Side-chain swaps in a nanobody against a bacterial microcompartment protein

An isoleucine near the start of the target chain offers a binder both an oily side chain and a backbone open to hydrogen bonding. It sits on a strand beside the helices of a bacterial microcompartment domain-containing protein from Eubacteriales. All structures and binding outcomes here are predictions, with no experimental measurements behind them.

Target: MKIELINGVSRGTLEIIARKISDRTITDRILQNEFTAVGLCQGDIVSMLVASDIAEKTSDVVVSEISGVCPQHITCLGIFGDVTSVEASLAVIESRLNKK

Starting nanobody: QVQLVESGGGLVQPGGSLRLSCAASGFGSKMFAAYNLGWFRQAPGQGLEAVAAISAFRGRTYYADSVKGRFTISRDNSKNTLYLQMNSLRAEDTAVYYCAAKRPFWDPLSLDYDYWGQGTLVTVSS

Folding the sequences together gives this model.
């Protein structure tokens, strides 16, 4: 599972992400600069659904699939919020789903 | 009820090593893995000072200059435990050591932590 954080996400990056999300209510909030950080998780669909549930239960974040031309049932999860909320969610996702 | 319990303190000679543990419990739905963690110490007659800190996300570590290169902070989220490996101990390391936890928003080496342990005594003496 690939996990990344963007703090202070740039406008151009937000616009790219918004074009890849089908939920208009989420994209409107993104483009209105409601969120200062974006968490990104990439992996198989089952893991991303579990990660999505973990993220929402851990902190006050908004979650959405980020669609792309990913091969072989790989999907990308977007986690939107302030940096502290996104970090908390990513920390729990990493701890539970990215064990080594 | 969140509890932090330190262990592993004791008497050790200068140049020796000691490993402190901090067992955490009572987080419930707040999950230990979401917490940033720190070690602090208080020498006799002195104020509380930061020793080391470790972030929840990516385990980034921070050290006071006085311990950098000698102490190593680590965490094991599967055991809800924070560690401090102390090598090359000096007499000035003698103190009561405390562990602490904070949800993000966090300044690693400040005293602004939400939960504190009761402390474990480390004595470095010949």
């Amino acid at each position: 599972m690939k996990i990344e954080l963007i703090n202070g996400v740039s406008r151009g990056t937000l616009e790219i992400i918004a074009r890849k999300i089908s939920d208009r209510t989420i994209t409107d909030r993104i483009l209105q600069n409601e969120f200062t950080a974006v968490g990104l998780c990439q992996g198989d669909i089952v893991s991303m659904l579990v990660a999505s549930d973990i993220a929402e239960k851990t902190s006050d974040v908004v979650v959405s699939e980020i669609s792309g031309v990913c091969p072989q049932h790989i999907t990308c999860l977007g986690i939107f919020g302030d940096v502290t909320s996104v970090e908390a969610s990513l920390a729990v996702i990493e701890s539970r789903l990215n064990k080594k | 009820q969140v509890q932090l319990v330190e262990s592993g303190g004791g008497l050790v000679q200068p140049g020796g090593s000691l490993r402190l543990s901090c067992a955490a419990s009572g987080f419930g739905s707040k999950m230990f893995a979401a917490y940033n963690l720190g070690w602090f110490r208080q020498a006799p007659g002195q104020g509380l000072e930061a020793v080391a800190a470790i972030s929840a996300f990516r385990g980034r570590t921070y050290y006071a200059d006085s311990v950098k290169g000698r102490f190593t902070i680590s965490r094991d989220n599967s055991k809800n435990t924070l560690y401090l490996q102390m090598n090359s101990l000096r007499a000035e390391d003698t103190a009561v050591y405390y562990c602490a936890a904070k949800r993000p928003f966090w300044d690693p080496l400040s005293l602004d932590y939400d939960y504190w342990g009761q402390g474990t005594l480390v004595t470095v003496s010949s």

Numbering runs sequentially along each chain, not by an antibody scheme. Every swap is in the binder, and each mutant is compared with the parent sequence, the best design so far.

1. Could A56E in CDR2 cost the binder some grip? Result: Yes, the predicted grip loosens. A56 grazes target A91, whereas the mutant has no reliable pose. A longer, charged side chain probably fits poorly against this nonpolar spot.

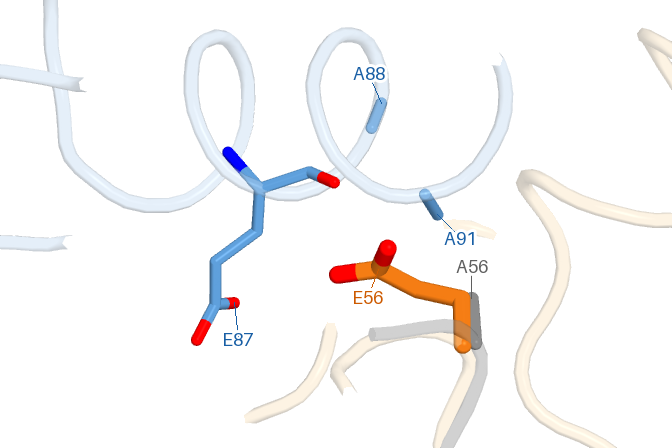
A56E overlaid on the parent's pose near target E87, A88 and A91, with the old side chain gray, the new one orange and target residues blue. These views use one predicted model apiece and draw its polar contacts as dashes; the description keeps to bonds found in a majority of the models.

2. Which way does affinity move with S29D+K30G in CDR1? Result: Upward, by prediction, and this becomes the parent sequence. Neither old residue holds a steady contact; now D29 brushes target R96, and G30 brushes target V92 and R96. A more negative loop may suit that arginine, though neither swap is tested alone.

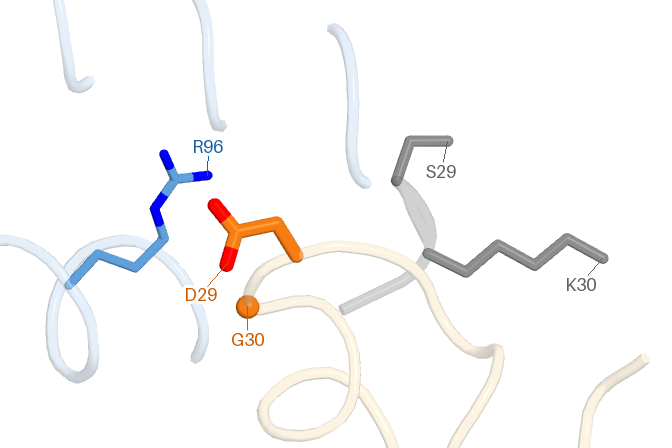
S29D+K30G near target R96, with the old binder overlaid on the new pose.

3. Does A34Y+F57R improve on the parent sequence? Result: No, predicted binding declines sharply. In CDR1, A34 skims target T58, A88 and V92, while F57 in CDR2 rests against target I3, L5, L90 and A91. The mutant cannot be placed confidently, perhaps because tyrosine crowds the helices or arginine brings charge into an oily patch.

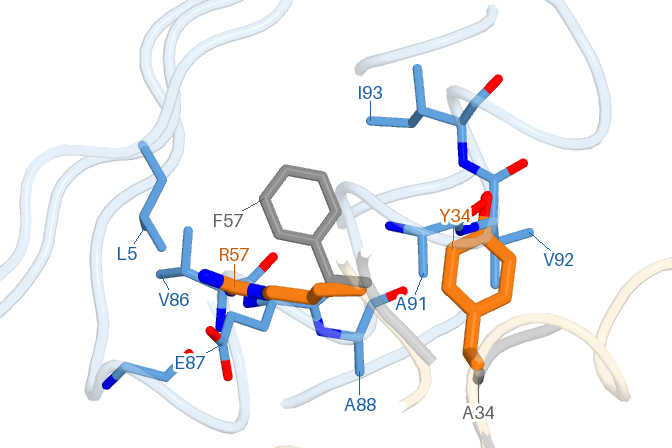
A34Y+F57R overlaid on the parent's pose near target L5, A88, A91 and V92.

4. Does M31H in CDR1 match, exceed or fall short of the parent sequence? Result: Its computed binding falls far short. M31 leans on target T58, and histidine leaves no dependable pose. A rigid, polar ring may be unable to copy methionine's flexible fit.

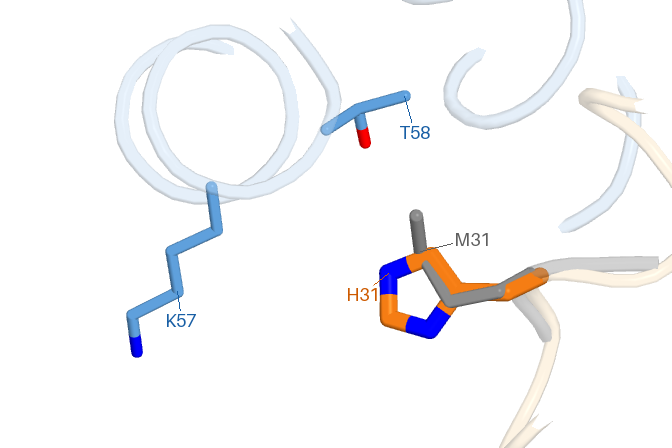
M31H beside target K57 and T58.

5. Is binding preserved with M31G? Result: No, it is predicted to be greatly reduced. Glycine removes the side chain that meets target T58, and no clear pose emerges. Together with the histidine mutant, this suggests that methionine's own packing matters.

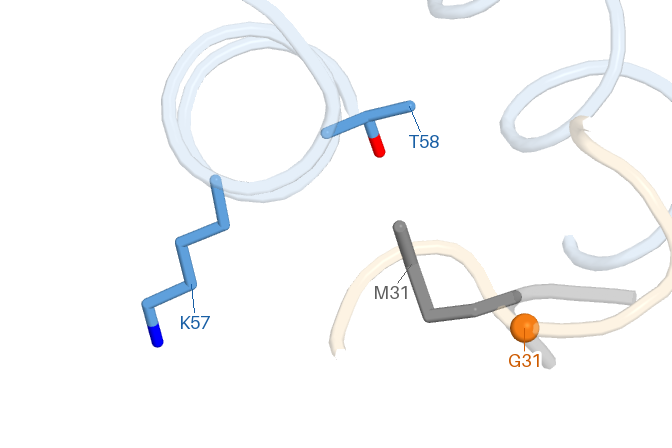
M31G beside target K57 and T58.

6. Would the binder lose grip with W106D in CDR3? Result: No, its modelled grip tightens, and the swap is carried forward. Neither residue touches the target steadily, so contacts do not explain the gain.

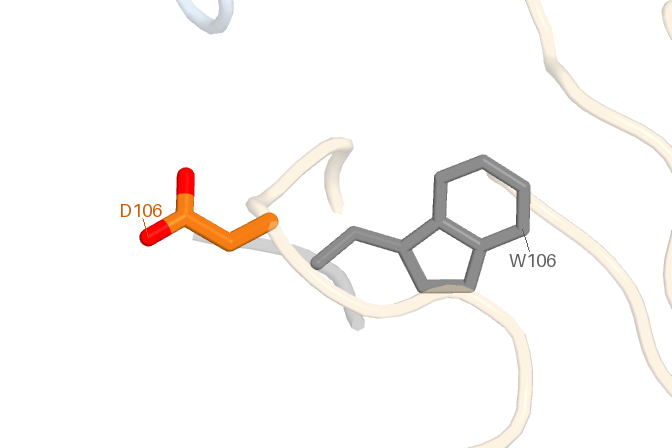
W106D, with the old binder overlaid on the new pose and no target residue near enough to draw.

7. Could F57Y weaken the binder's hold? Result: Yes, the predicted hold weakens. Tyrosine keeps the ring's contacts with target L5, E87 and L90 but loses I3 and A91, and binder R58 loses its salt bridge to target E4. Accommodating the added hydroxyl probably shifts the ring and its neighbor.

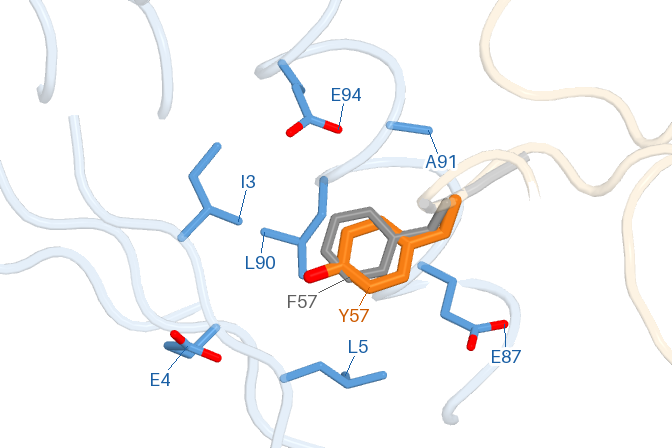
F57Y among target I3, E4, L5, E87, L90 and A91.

8. Where does affinity go with A33L+F57Y? Result: Steeply downward, as computed. In the parent sequence, A33 of CDR1 sits against target V92 and F57 covers the oily patch; the mutant's placement is uncertain. The drop exceeds that of F57Y alone, suggesting that leucine is too large for position 33.

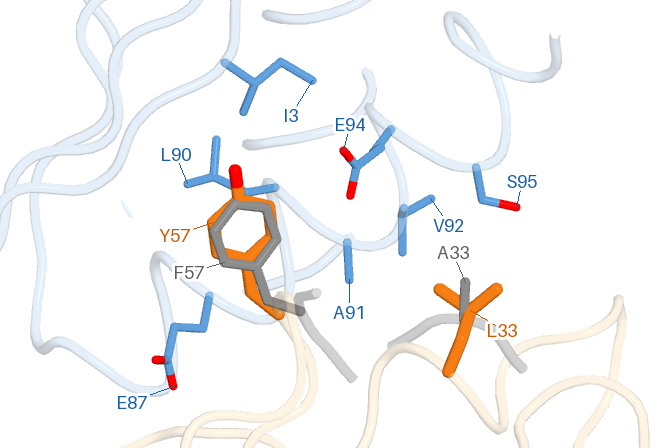
A33L+F57Y near target I3, L90, A91 and V92.

9. Is binding improved by R103H+F105I in CDR3? Result: No, it is predicted to decline greatly. R103 hydrogen-bonds to the backbone of target T58, whereas H103 lies against target A88. Position 105 grazes target T84 either way. Histidine may be too short to make the bond, but isoleucine could share the blame.

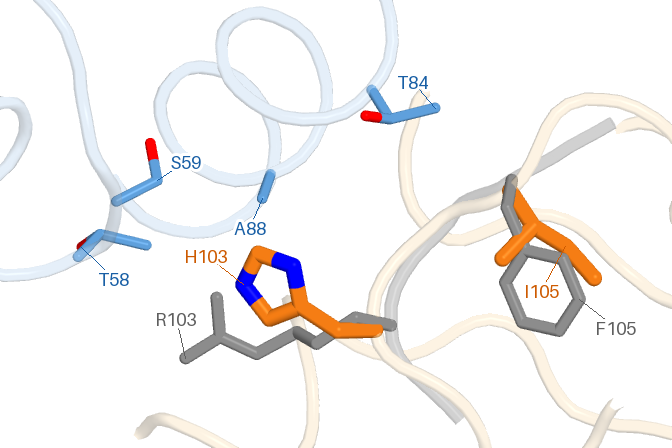
R103H+F105I near target T58, S59, T84 and A88.

10. How does D29Y+A33F measure up to the parent sequence? Result: Its expected binding falls far short. D29 lightly touches target R96 and A33 meets target V92, but the mutant finds no convincing pose. Crowding at position 33 is plausible, though losing the negative charge may also matter.

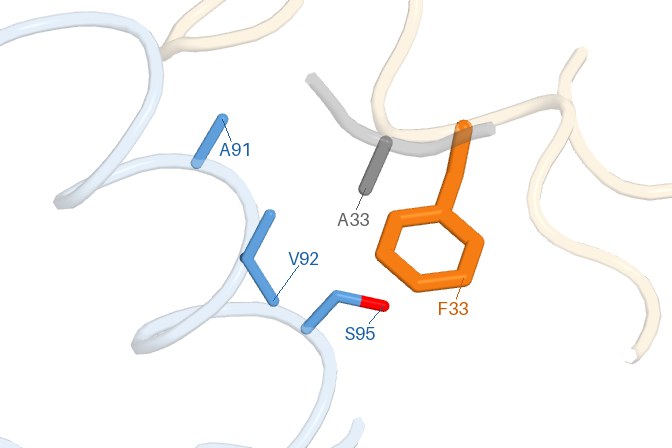
A33F beside target A91, V92 and S95.

11. Is binding maintained with T61A+F105S? Result: Maintained and improved, by prediction, so both swaps join the parent sequence. Position 61 in CDR2 has no steady target contact before or after, and S105 skims target T84 as F105 does. The contacts leave the gain unexplained, and neither swap can take sole credit.

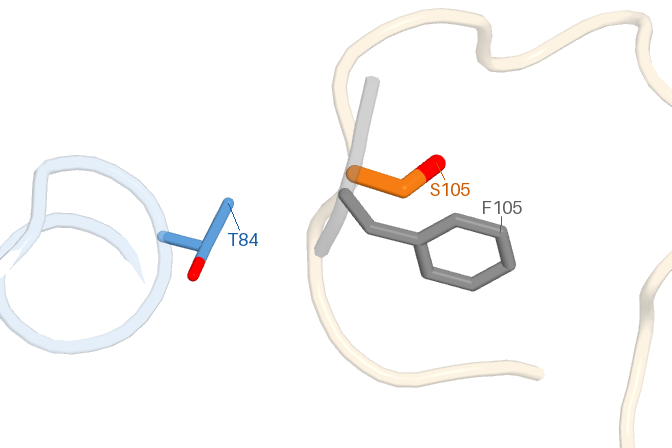
F105S beside target T84.

12. Would F57K+R58F in CDR2 loosen the grip? Result: Yes, the modelled grip loosens greatly. Beside the F57 patch, R58 forms salt bridges with target E4 and E94 and a hydrogen bond to the backbone of target I3. The mutant has no trustworthy pose, probably because it offers charge to the oily patch and an oily ring to the acids.

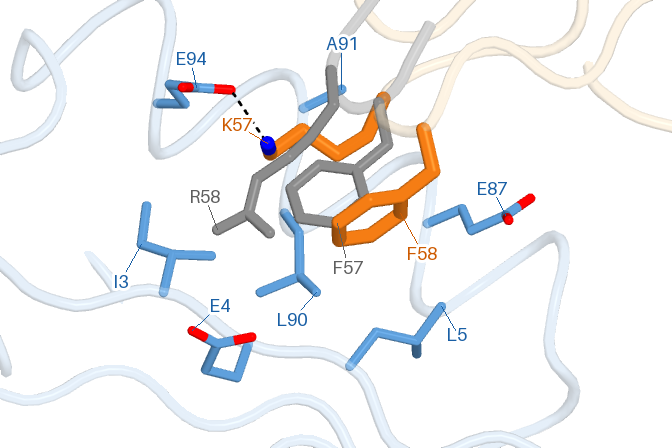
F57K+R58F among target I3, E4, L5, L90 and E94.

13. Could G30A+S105I cost some grip? Result: Yes, a great deal of predicted grip. G30 brushes target V92, whereas A30 rests on target R96; position 105 still grazes target T84. These contacts hardly explain the drop, although either swap might alter the shape of its loop.

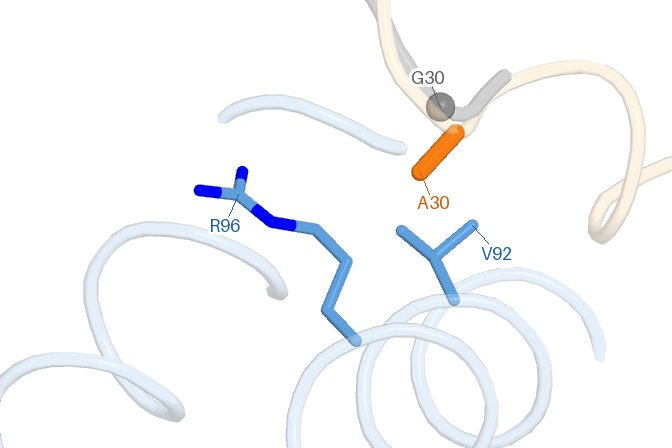
G30A near target V92 and R96.

14. In which direction does R58I move affinity? Result: Far downward, by prediction. Isoleucine cannot reproduce arginine's salt bridges to target E4 and E94 or its bond to the target I3 backbone, and no reliable pose remains. This lone swap suggests that the acidic pair needs a long, positive partner.

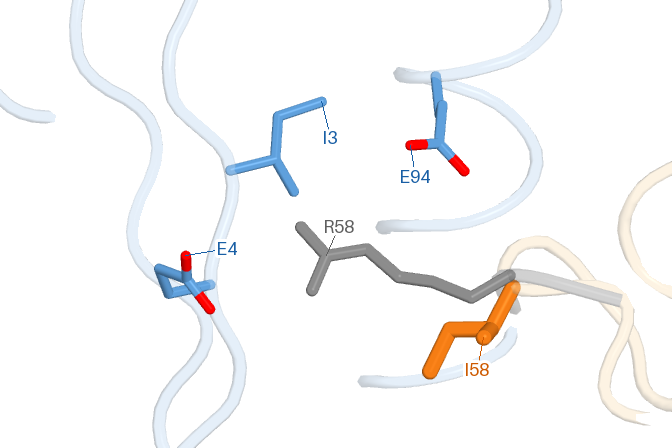
R58I overlaid on the parent's pose near target I3, E4 and E94.

15. Does A33W+R103T bind better than the parent sequence? Result: No, computed binding declines steeply. A33 fits against target V92 and R103 bonds to the target T58 backbone, while the mutant cannot be placed with confidence. Tryptophan may be too bulky, threonine too short, or both.

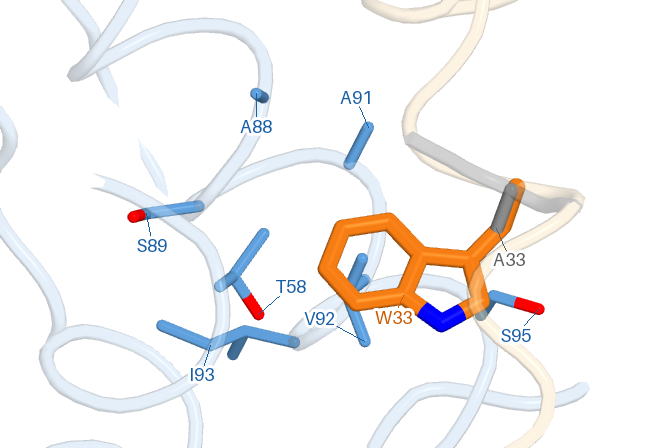
A33W overlaid on the parent's pose near target T58, A88, A91 and V92.

16. Does R58H+S105I equal, beat or trail the parent sequence? Result: It trails far behind in predicted binding. H58 loses arginine's links to target I3, E4 and E94, and I105 loses the light touch on target T84. Binder A33 moves from target V92 to A91, binder M31 gains target V92, and binder P104 trades target E87 and A88 for a backbone hydrogen bond to T84. The interface seems to slide.

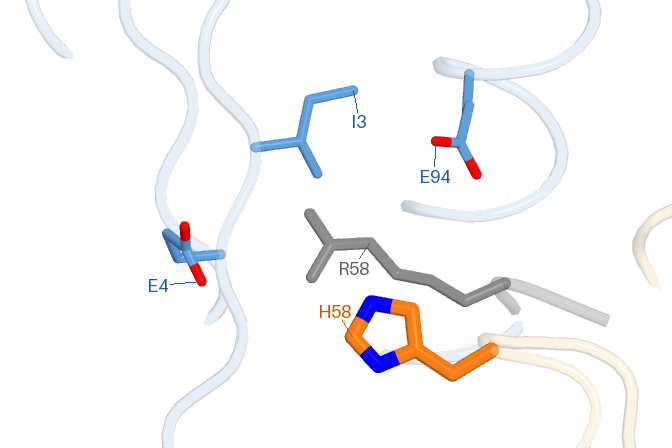
R58H near target I3, E4 and E94.

17. Does S105L preserve binding? Result: No, modelled binding is reduced. Leucine grazes target T84 just as serine does, but neighboring binder P104 loses its packing against target E87 and A88. A larger, oily residue here may nudge CDR3 off the helix.

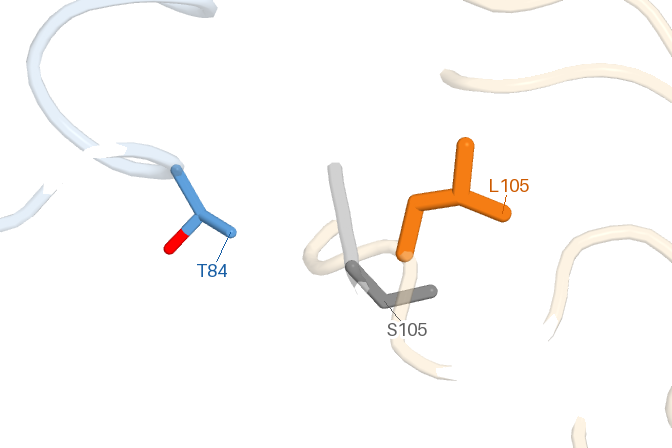
S105L beside target T84.

18. Would a binder carrying F57M+R103E lose its hold? Result: Yes, its predicted hold weakens greatly. The swaps remove the ring on the oily patch and the arginine bonded to target T58, leaving the pose uncertain. Methionine lacks a flat face and glutamate cannot donate that hydrogen bond, so either could contribute.

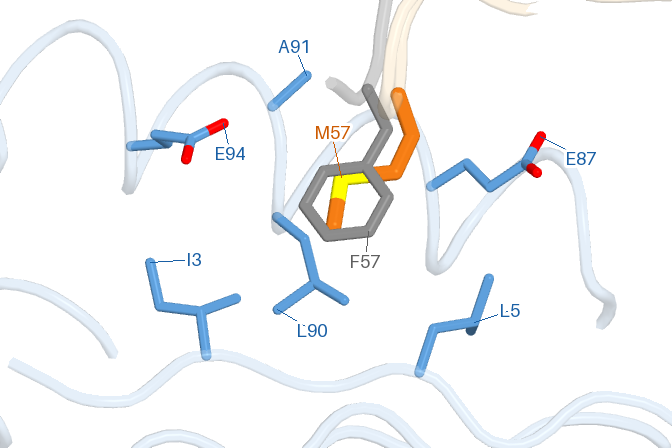
F57M among target I3, L5, E87, L90 and A91.

The best design overall is mutant 11, which carries S29D+K30G+T61A+F105S+W106D and is predicted to bind far better than the start.

Final sequence: QVQLVESGGGLVQPGGSLRLSCAASGFGDGMFAAYNLGWFRQAPGQGLEAVAAISAFRGRAYYADSVKGRFTISRDNSKNTLYLQMNSLRAEDTAVYYCAAKRPSDDPLSLDYDYWGQGTLVTVSS

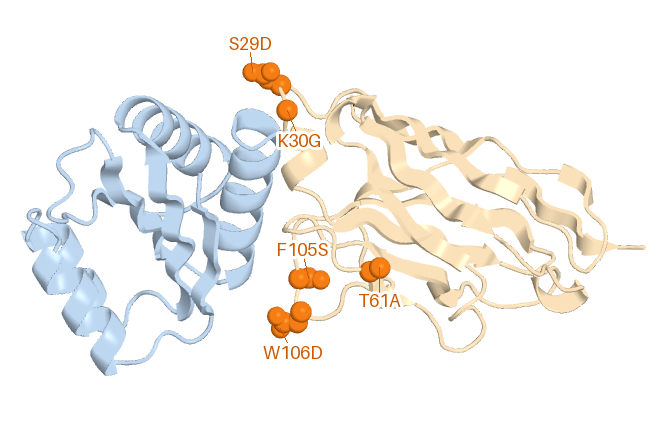
The final complex, with the target pale blue, the binder pale orange and side chains that differ from the start as orange spheres.

The predictions favor a binder anchored by two CDR2 residues: phenylalanine at 57, against target I3, L5, E87, L90 and A91, and arginine at 58, reaching target E4, E94 and the I3 backbone. In CDR1 they favor flexible M31 on target T58 and small A33 on target V92. In CDR3, R103 bonds to the target T58 backbone and P104 lies against target T84, E87 and A88, although R103 is never swapped alone and P104 is never varied.

Around that core, the predictions favor small or acidic residues: D29 with G30, S105 with A61, and D106. They argue against glutamate at 56, bulk at 33, even an added hydroxyl at 57, loss of the positive charge at 58, and large oily side chains at 105.